The target is ribonuclease P protein subunit p14 from groupers (Epinephelini), with the sequence: MSCVEGKNEPAVYQRVVSKNASPYHYMKVCLVLEDESARLSAVELKQFIITGLNSLYGEVGAALNFDLLKYDEDTLTALLRVYSKGLVKLWSSLTLLGSYQNQACAFRVLQVSPYLLALTGNSRELQLD

The starting design is an 81-residue minibinder: GPPISEDFLYLPVGPAEELGDGLVAQWVFPVPKGTSLDEAFEIYKRENRLDLSEEDDEFLRERFKEEIPLINENIYALLNQ

Folding the sequences together gives this model.
Amino acid sequence: MSCVEGKNEPAVYQRVVSKNASPYHYMKVCLVLEDESARLSAVELKQFIITGLNSLYGEVGAALNFDLLKYDEDTLTALLRVYSKGLVKLWSSLTLLGSYQNQACAFRVLQVSPYLLALTGNSRELQLD
Amino acid sequence: GPPISEDFLYLPVGPAEELGDGLVAQWVFPVPKGTSLDEAFEIYKRENRLDLSEEDDEFLRERFKEEIPLINENIYALLNQ
């Protein structure tokens, strides 16, 4: 009988529903290219995304501000930040991009969240570099 | 579930679920309110089983310090409903 094991158990998790006031949304995306050896620099990736915004929403939509927070050129995996008001525009533009420099491509949207911390609940999915 | 208290700092575990109309569901666990954000980050990493490179640790630590206060402000707002 060992009543002297005084280590606390890990905290009991509880589910909370609250109004999200975050001004941003975060998207983890991967660009899949027909040529699996092809690569884009961060500048090229950002410009490619801007062309999608311009194609779908014109010059006004192409002015949508988004940030490329992390990018792994070897896996073409990126972490994007956008004001929440612009999420639908950015997501729609990514979904409709299907060709890069005359080769087939697709963006794969892996996760979307108003909090960056919610994207890191699976450690393997944070490994962008 | 247990009542929310301002005596605790709440840390997320796992992904968040958007429910619409700006509502977010999260699983959270408490630490004492006086826990420093650096110590809270170490606890957060342990509970979420994160194995981070030095570069990712630095990146995430800075984002953690920005987001935890915002998340908790949203949670504490439930006490004023």

The site has two adjoining parts. An exposed strand edge, around target Gln14 to Ser18, pairs with the binder's third strand through backbone hydrogen bonds. Beside it, target Pro114, Tyr115, Leu116 and Leu117 form a largely hydrophobic patch, met chiefly by the binder's second helix, which also reaches target Leu69, Lys70 and Leu79.

All structures here are computed, so every effect on binding is a prediction rather than a measurement. Each mutant is compared with the parent sequence, meaning the best design so far. Residues belong to the binder unless marked as the target's.

The first substitution is Lys65 to Tyr, at a position in the second helix with no stable contact with the target. Adding it should make binding no different. The tyrosine finds no steady partner either, which probably explains the indifference, and Lys65 stays.

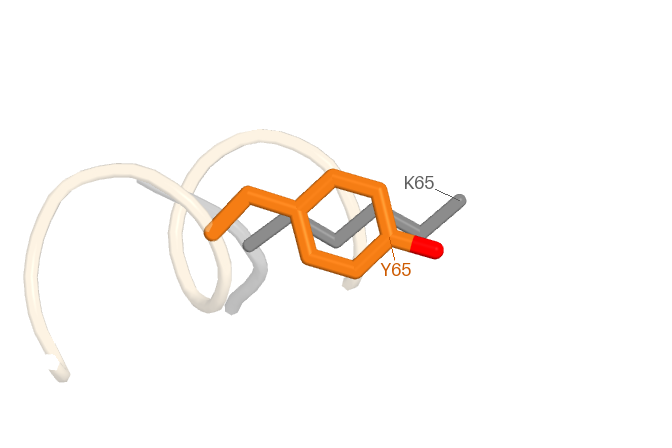
Lys65 to Tyr, with the old side chain in gray and the new in orange; target residues, blue in the close-ups, are too distant to appear here. The close-ups each come from a single predicted structure, whose polar contacts are dashed; the description keeps to bonds found in a majority of the models.

Asn74 to Met, in the same helix, replaces an amide that hydrogen-bonds to target Tyr115. The predicted effect is neutral. Methionine gives up the bond but lies against target Lys19, Asn20, Ala21 and Tyr115, so wider packing may offset the polar loss. The substitution is not kept.

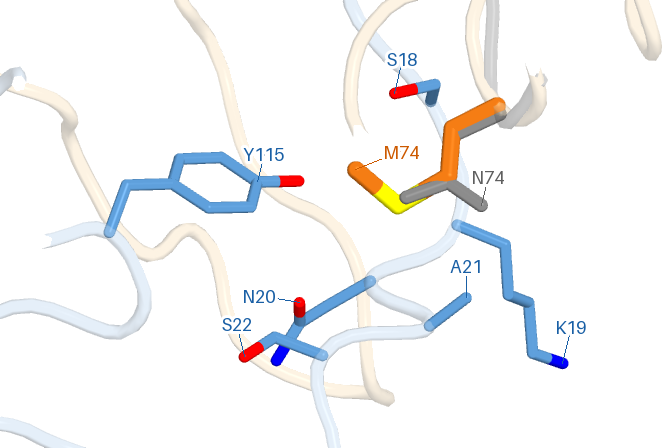
Asn74 to Met, with target Ser18 through Ser22 and Tyr115.

Glu67 to Asn shortens a second-helix residue that rests against target Tyr115, Leu116 and Leu117 and hydrogen-bonds to the backbone of both leucines. This change is expected to disfavor binding. The mutant cannot be placed reliably on the target, so its contacts are unknown, but a shorter, neutral side chain plausibly fails to reach the backbone groups that hold the carboxylate. Glu67 remains.

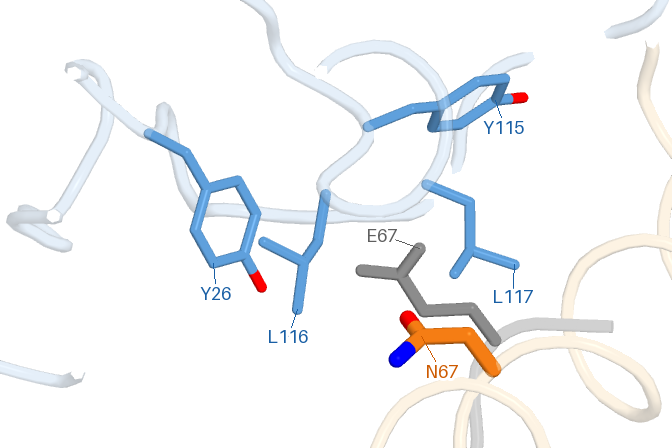
Glu67 to Asn, with target Tyr26, Tyr115, Leu116 and Leu117.

Ile75 to Glu puts a charge where the second helix touches target Val16. In short, the prediction is worse binding. Glutamate leaves that valine, meets target Ala21, and hydrogen-bonds to target Tyr115 and the backbone of target Ser22, while Phe59 and Leu60 lose contacts with the hydrophobic patch. The new bonds apparently do not repay the lost nonpolar packing, and Ile75 stays.

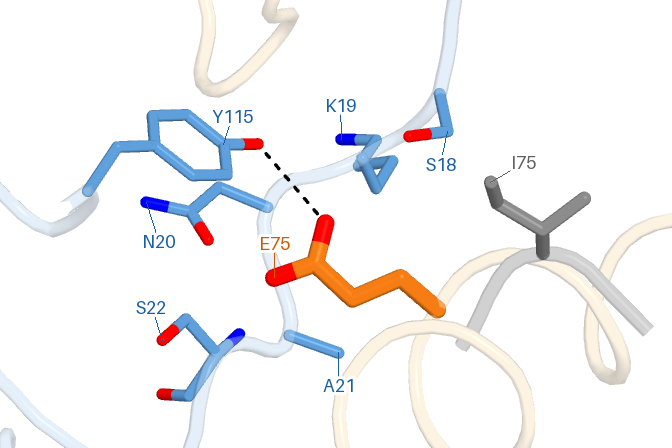
Ile75 to Glu, with the old binder laid onto the new pose beside target Ser18 through Ser22 and Tyr115.

Ile71 to His, one helical turn earlier, alters a side chain that leans on target Tyr115. This substitution should make binding weaker. Histidine holds no lasting contact, suggesting that its polar ring is a poor substitute for an aliphatic surface against the tyrosine. It is discarded.

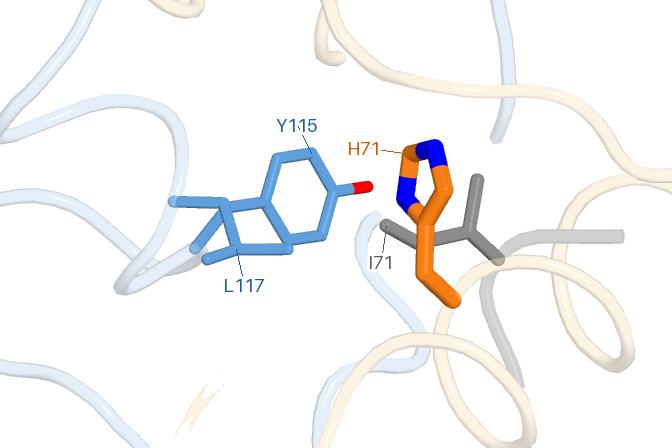
Ile71 to His, near target Tyr115 and Leu117.

Val28 to Ile enlarges a third-strand residue that pairs with the backbone of target Gln14 and touches target Val16. The computed effect is neutral. Isoleucine preserves both interactions and adds packing against that glutamine, but Ile75 loses touch with target Val16. Gains and losses may cancel, and Val28 is retained.

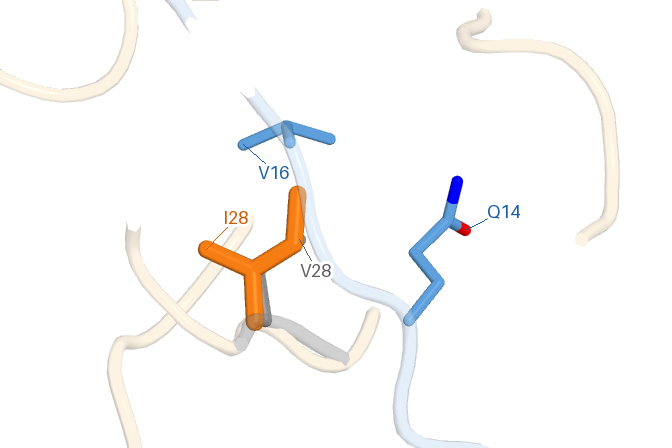
Val28 to Ile, beside target Gln14 and Val16.

Glu18 to Asn, in the second strand, changes a residue that hydrogen-bonds to target His25 and contacts target Pro114. The change is predicted to disfavor binding. Asparagine maintains neither interaction, probably because it is too short and lacks the charge that makes glutamate a good acceptor. Glu18 stays.

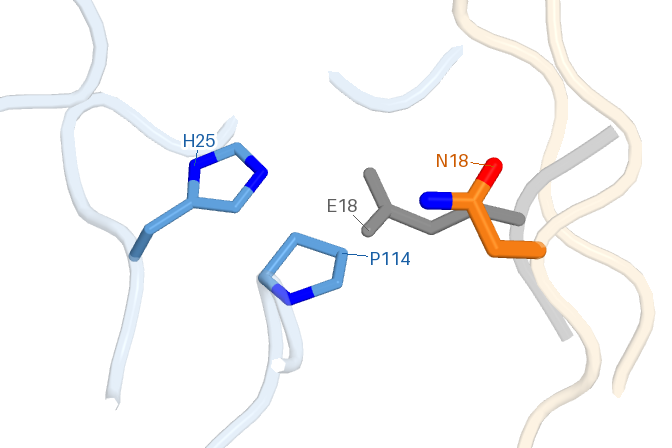
Glu18 to Asn, with target His25 and Pro114.

Tyr44 to Pro, in the first helix, replaces a side chain that both covers target Leu117 and hydrogen-bonds to its backbone. The expectation is worse binding. No dependable model of the complex emerges, so the cause is uncertain, but proline can supply neither the reach nor the hydroxyl of tyrosine and may also distort the helix. The mutant is set aside.

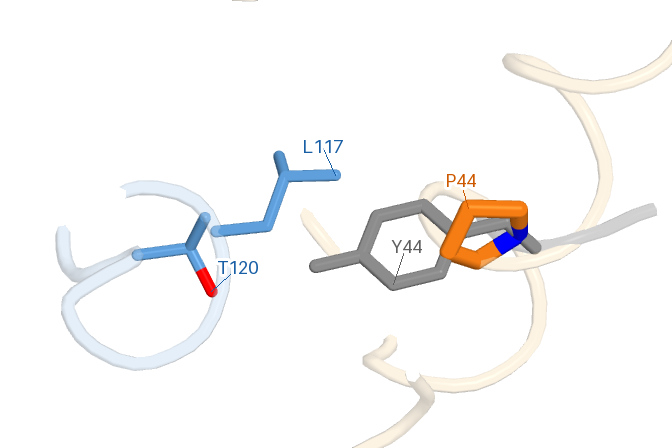
Tyr44 to Pro, with target Leu117 and Thr120.

Leu50 to Tyr changes a loop residue that only grazes target Ser123. Adding it should leave binding much as it is. Tyrosine hydrogen-bonds to the backbone of target Thr120 and lies along target Gly121 and Asn122. These added contacts do not explain the unchanged outcome, and Leu50 remains.

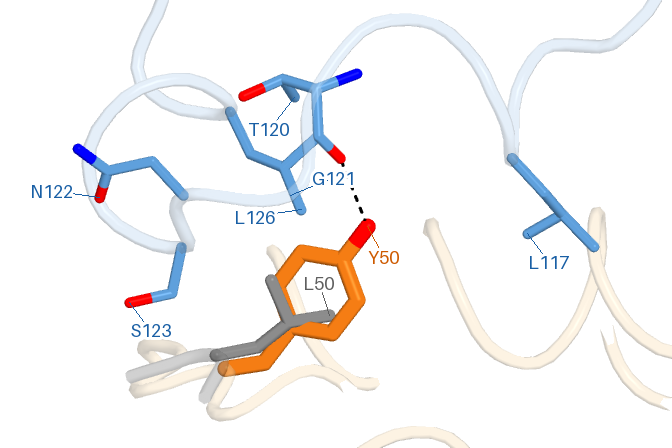
Leu50 to Tyr, with target Leu117, Thr120 through Ser123, and Leu126.

Tyr44 to Ile offers a branched aliphatic group in place of the ring and hydroxyl that engage target Leu117. The modelled effect is unfavorable. Isoleucine makes no persistent contact, although Asn48 now touches that leucine. Together with the proline mutant, this suggests that the position needs tyrosine's length or hydrogen bond, beyond mere hydrophobicity. Tyr44 stays.

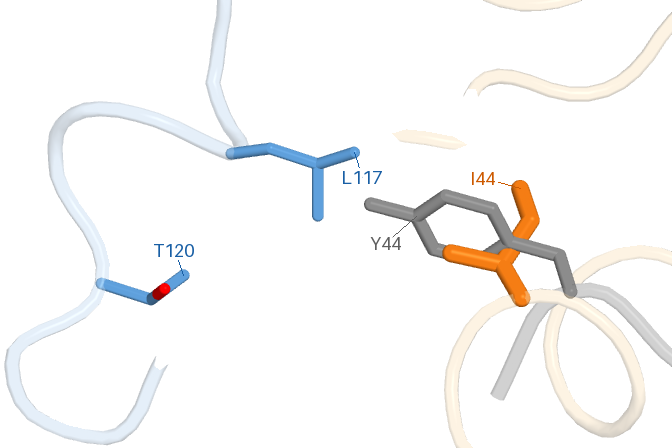
Tyr44 to Ile, with target Leu117 and Thr120.

Leu60 to Met, in the second helix, varies another residue in contact with target Leu117. Its predicted influence on binding is neutral. Methionine settles against target Leu116 and Leu126 instead, apparently trading one hydrophobic fit for an equivalent one. The parent sequence is unchanged.

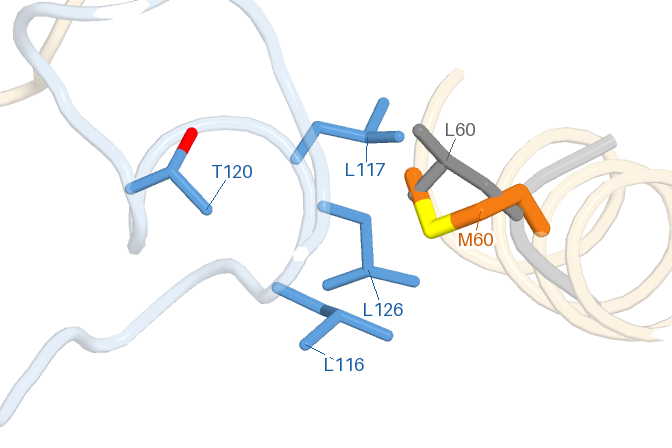
Leu60 to Met, among target Leu116, Leu117, Thr120 and Leu126.

Phe29 to Lys replaces a third-strand ring that rests on target Tyr13. In brief, better binding is predicted. Lysine still lies against the tyrosine, and neighboring Val28 gains packing with target Gln14. The lysine's methylenes may preserve the contact while its charged tip suits the aromatic ring or nearby water, though the contacts alone do not settle this. The mutant becomes the parent sequence.

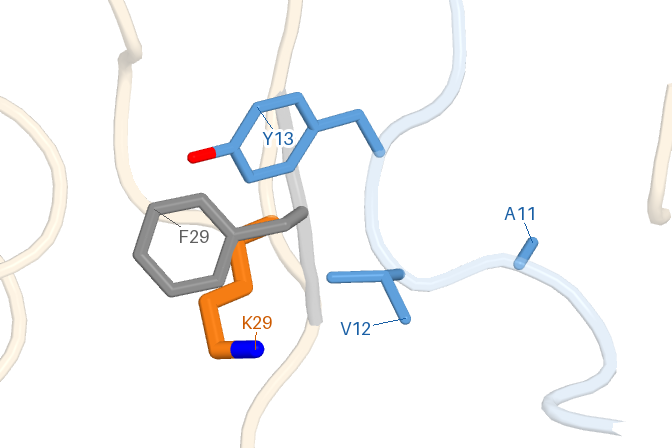
Phe29 to Lys, beside target Ala11, Val12 and Tyr13.

Val24 to Gln alters a third-strand residue that pairs with the backbone of target Ser18 and, in the new parent sequence, touches target Asn20 and Pro114. This substitution should make binding much weaker. The backbone bond survives, but both packing contacts vanish and Glu18 releases target His25 and Pro114. A long polar side chain probably fits badly where the two parts of the site meet. Val24 is retained.

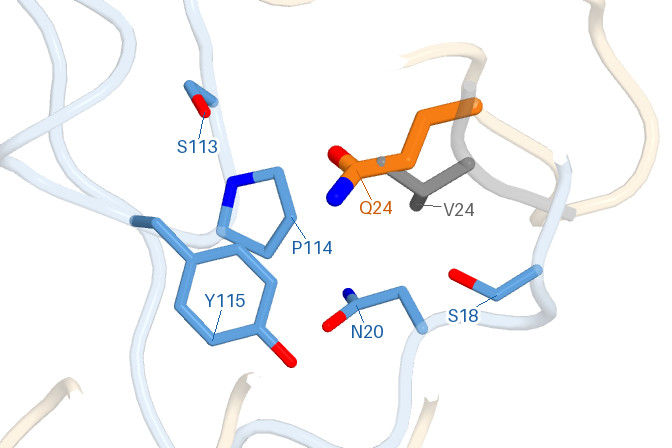
Val24 to Gln, with target Ser18, Asn20 and Ser113 through Tyr115.

Pro15 to Lys changes a loop residue that sits against target Thr120. The predicted effect is favorable. Lysine merely brushes target Gln111, Ala118 and Thr120, which hardly explains the gain. Elsewhere Val24 gains contact with target Tyr115 and Asn74 hydrogen-bonds to target Asn20, while some packing against target Leu116 is lost, so a more flexible loop may let the binder reseat itself. Lys15 joins Lys29 in the parent sequence.

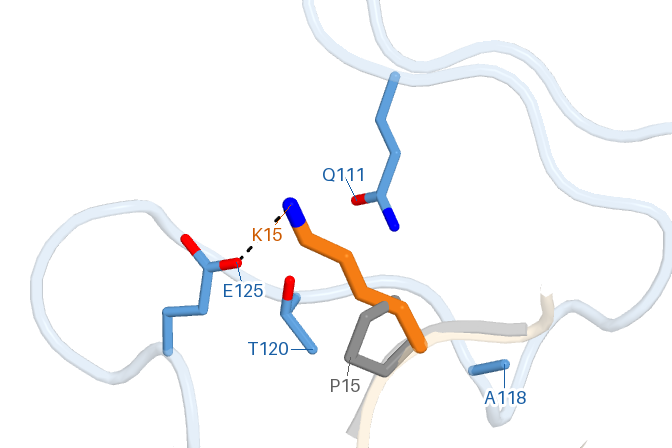
Pro15 to Lys, with target Gln111, Ala118, Thr120 and Glu125.

Leu60 to Gly removes a second-helix side chain that meets target Leu117. The change is computed to disfavor binding strongly. Glycine scarcely reaches target Leu116, and Pro12 also loses contact with target Leu117. Since methionine is tolerated here, the likely need is nonpolar bulk, and glycine may loosen the helix as well. Leu60 stays.

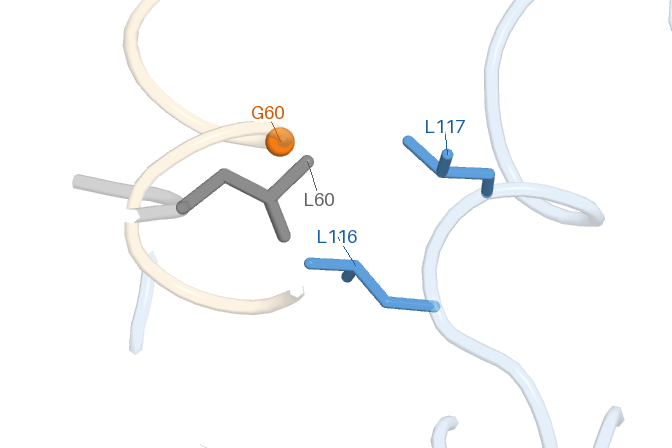
Leu60 to Gly, near target Leu116 and Leu117.

Leu78 to Phe enlarges a residue late in the second helix that touches target Ser18. Put briefly, much worse binding is expected. The ring contacts target Val17 as well as that serine, but Ala16, Glu18 and Asp21 lose contacts with target Pro114, His25 and Lys19, respectively. Its rigid bulk may push the rest of the binder out of position. The substitution is dropped.

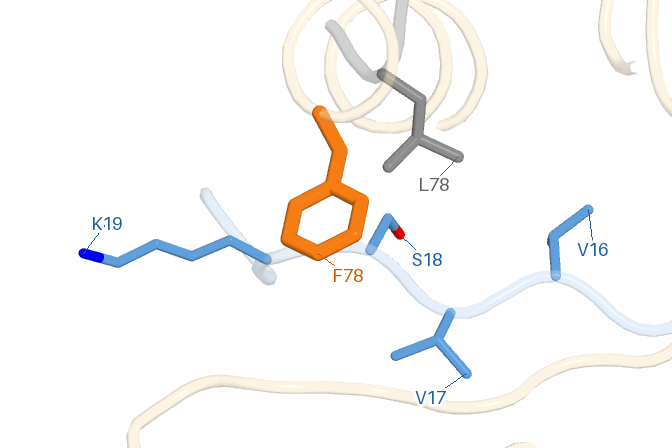
Leu78 to Phe, beside target Val16 through Lys19.

Gln26 to Ala trims a third-strand residue that pairs with the backbone of target Val16 and lies against target Tyr115. This should make binding far weaker. Alanine keeps the backbone bond but no longer reaches the tyrosine, and Glu18 loses its hold on target His25. Strand pairing seems to need support from side-chain packing, and Gln26 remains.

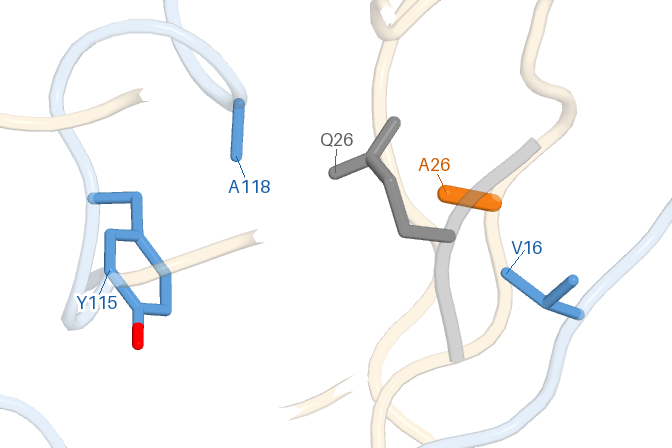
Gln26 to Ala, with target Val16, Tyr115 and Ala118.

The best design carries Phe29 to Lys and Pro15 to Lys, and is predicted to bind far better than the starting design, with a confidently modelled interface. Its sequence is: GPPISEDFLYLPVGKAEELGDGLVAQWVKPVPKGTSLDEAFEIYKRENRLDLSEEDDEFLRERFKEEIPLINENIYALLNQ

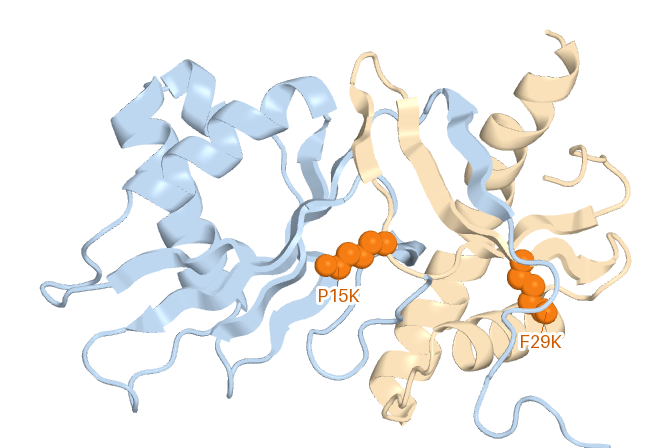
The final complex, with the target in pale blue, the binder in pale orange, and the substituted Lys15 and Lys29 side chains as orange spheres.

Against this target, the predictions favor a binder that pairs with the exposed strand while covering the hydrophobic patch. Val24, Gln26 and Val28 supply the backbone pairing, with a compact nonpolar side chain preferred at 24, one long enough to reach target Tyr115 at 26, and either valine or isoleucine at 28. The second helix does best with aliphatic residues: leucine or methionine at 60, isoleucine at 71 and 75, and leucine at 78. Long hydrogen-bonding side chains complete the fit, Glu18 reaching target His25, and Tyr44 and Glu67 reaching the backbone of the patch. Lysine is favored over the original residues at 15 and 29.

The predictions argue against shortening those hydrogen-bonding residues, placing polar groups at 24, 71 or 75, stripping the side chain at 26 or 60, or putting a bulky ring at 78. Extra contacts alone, as at 50 and 74, bring no expected gain.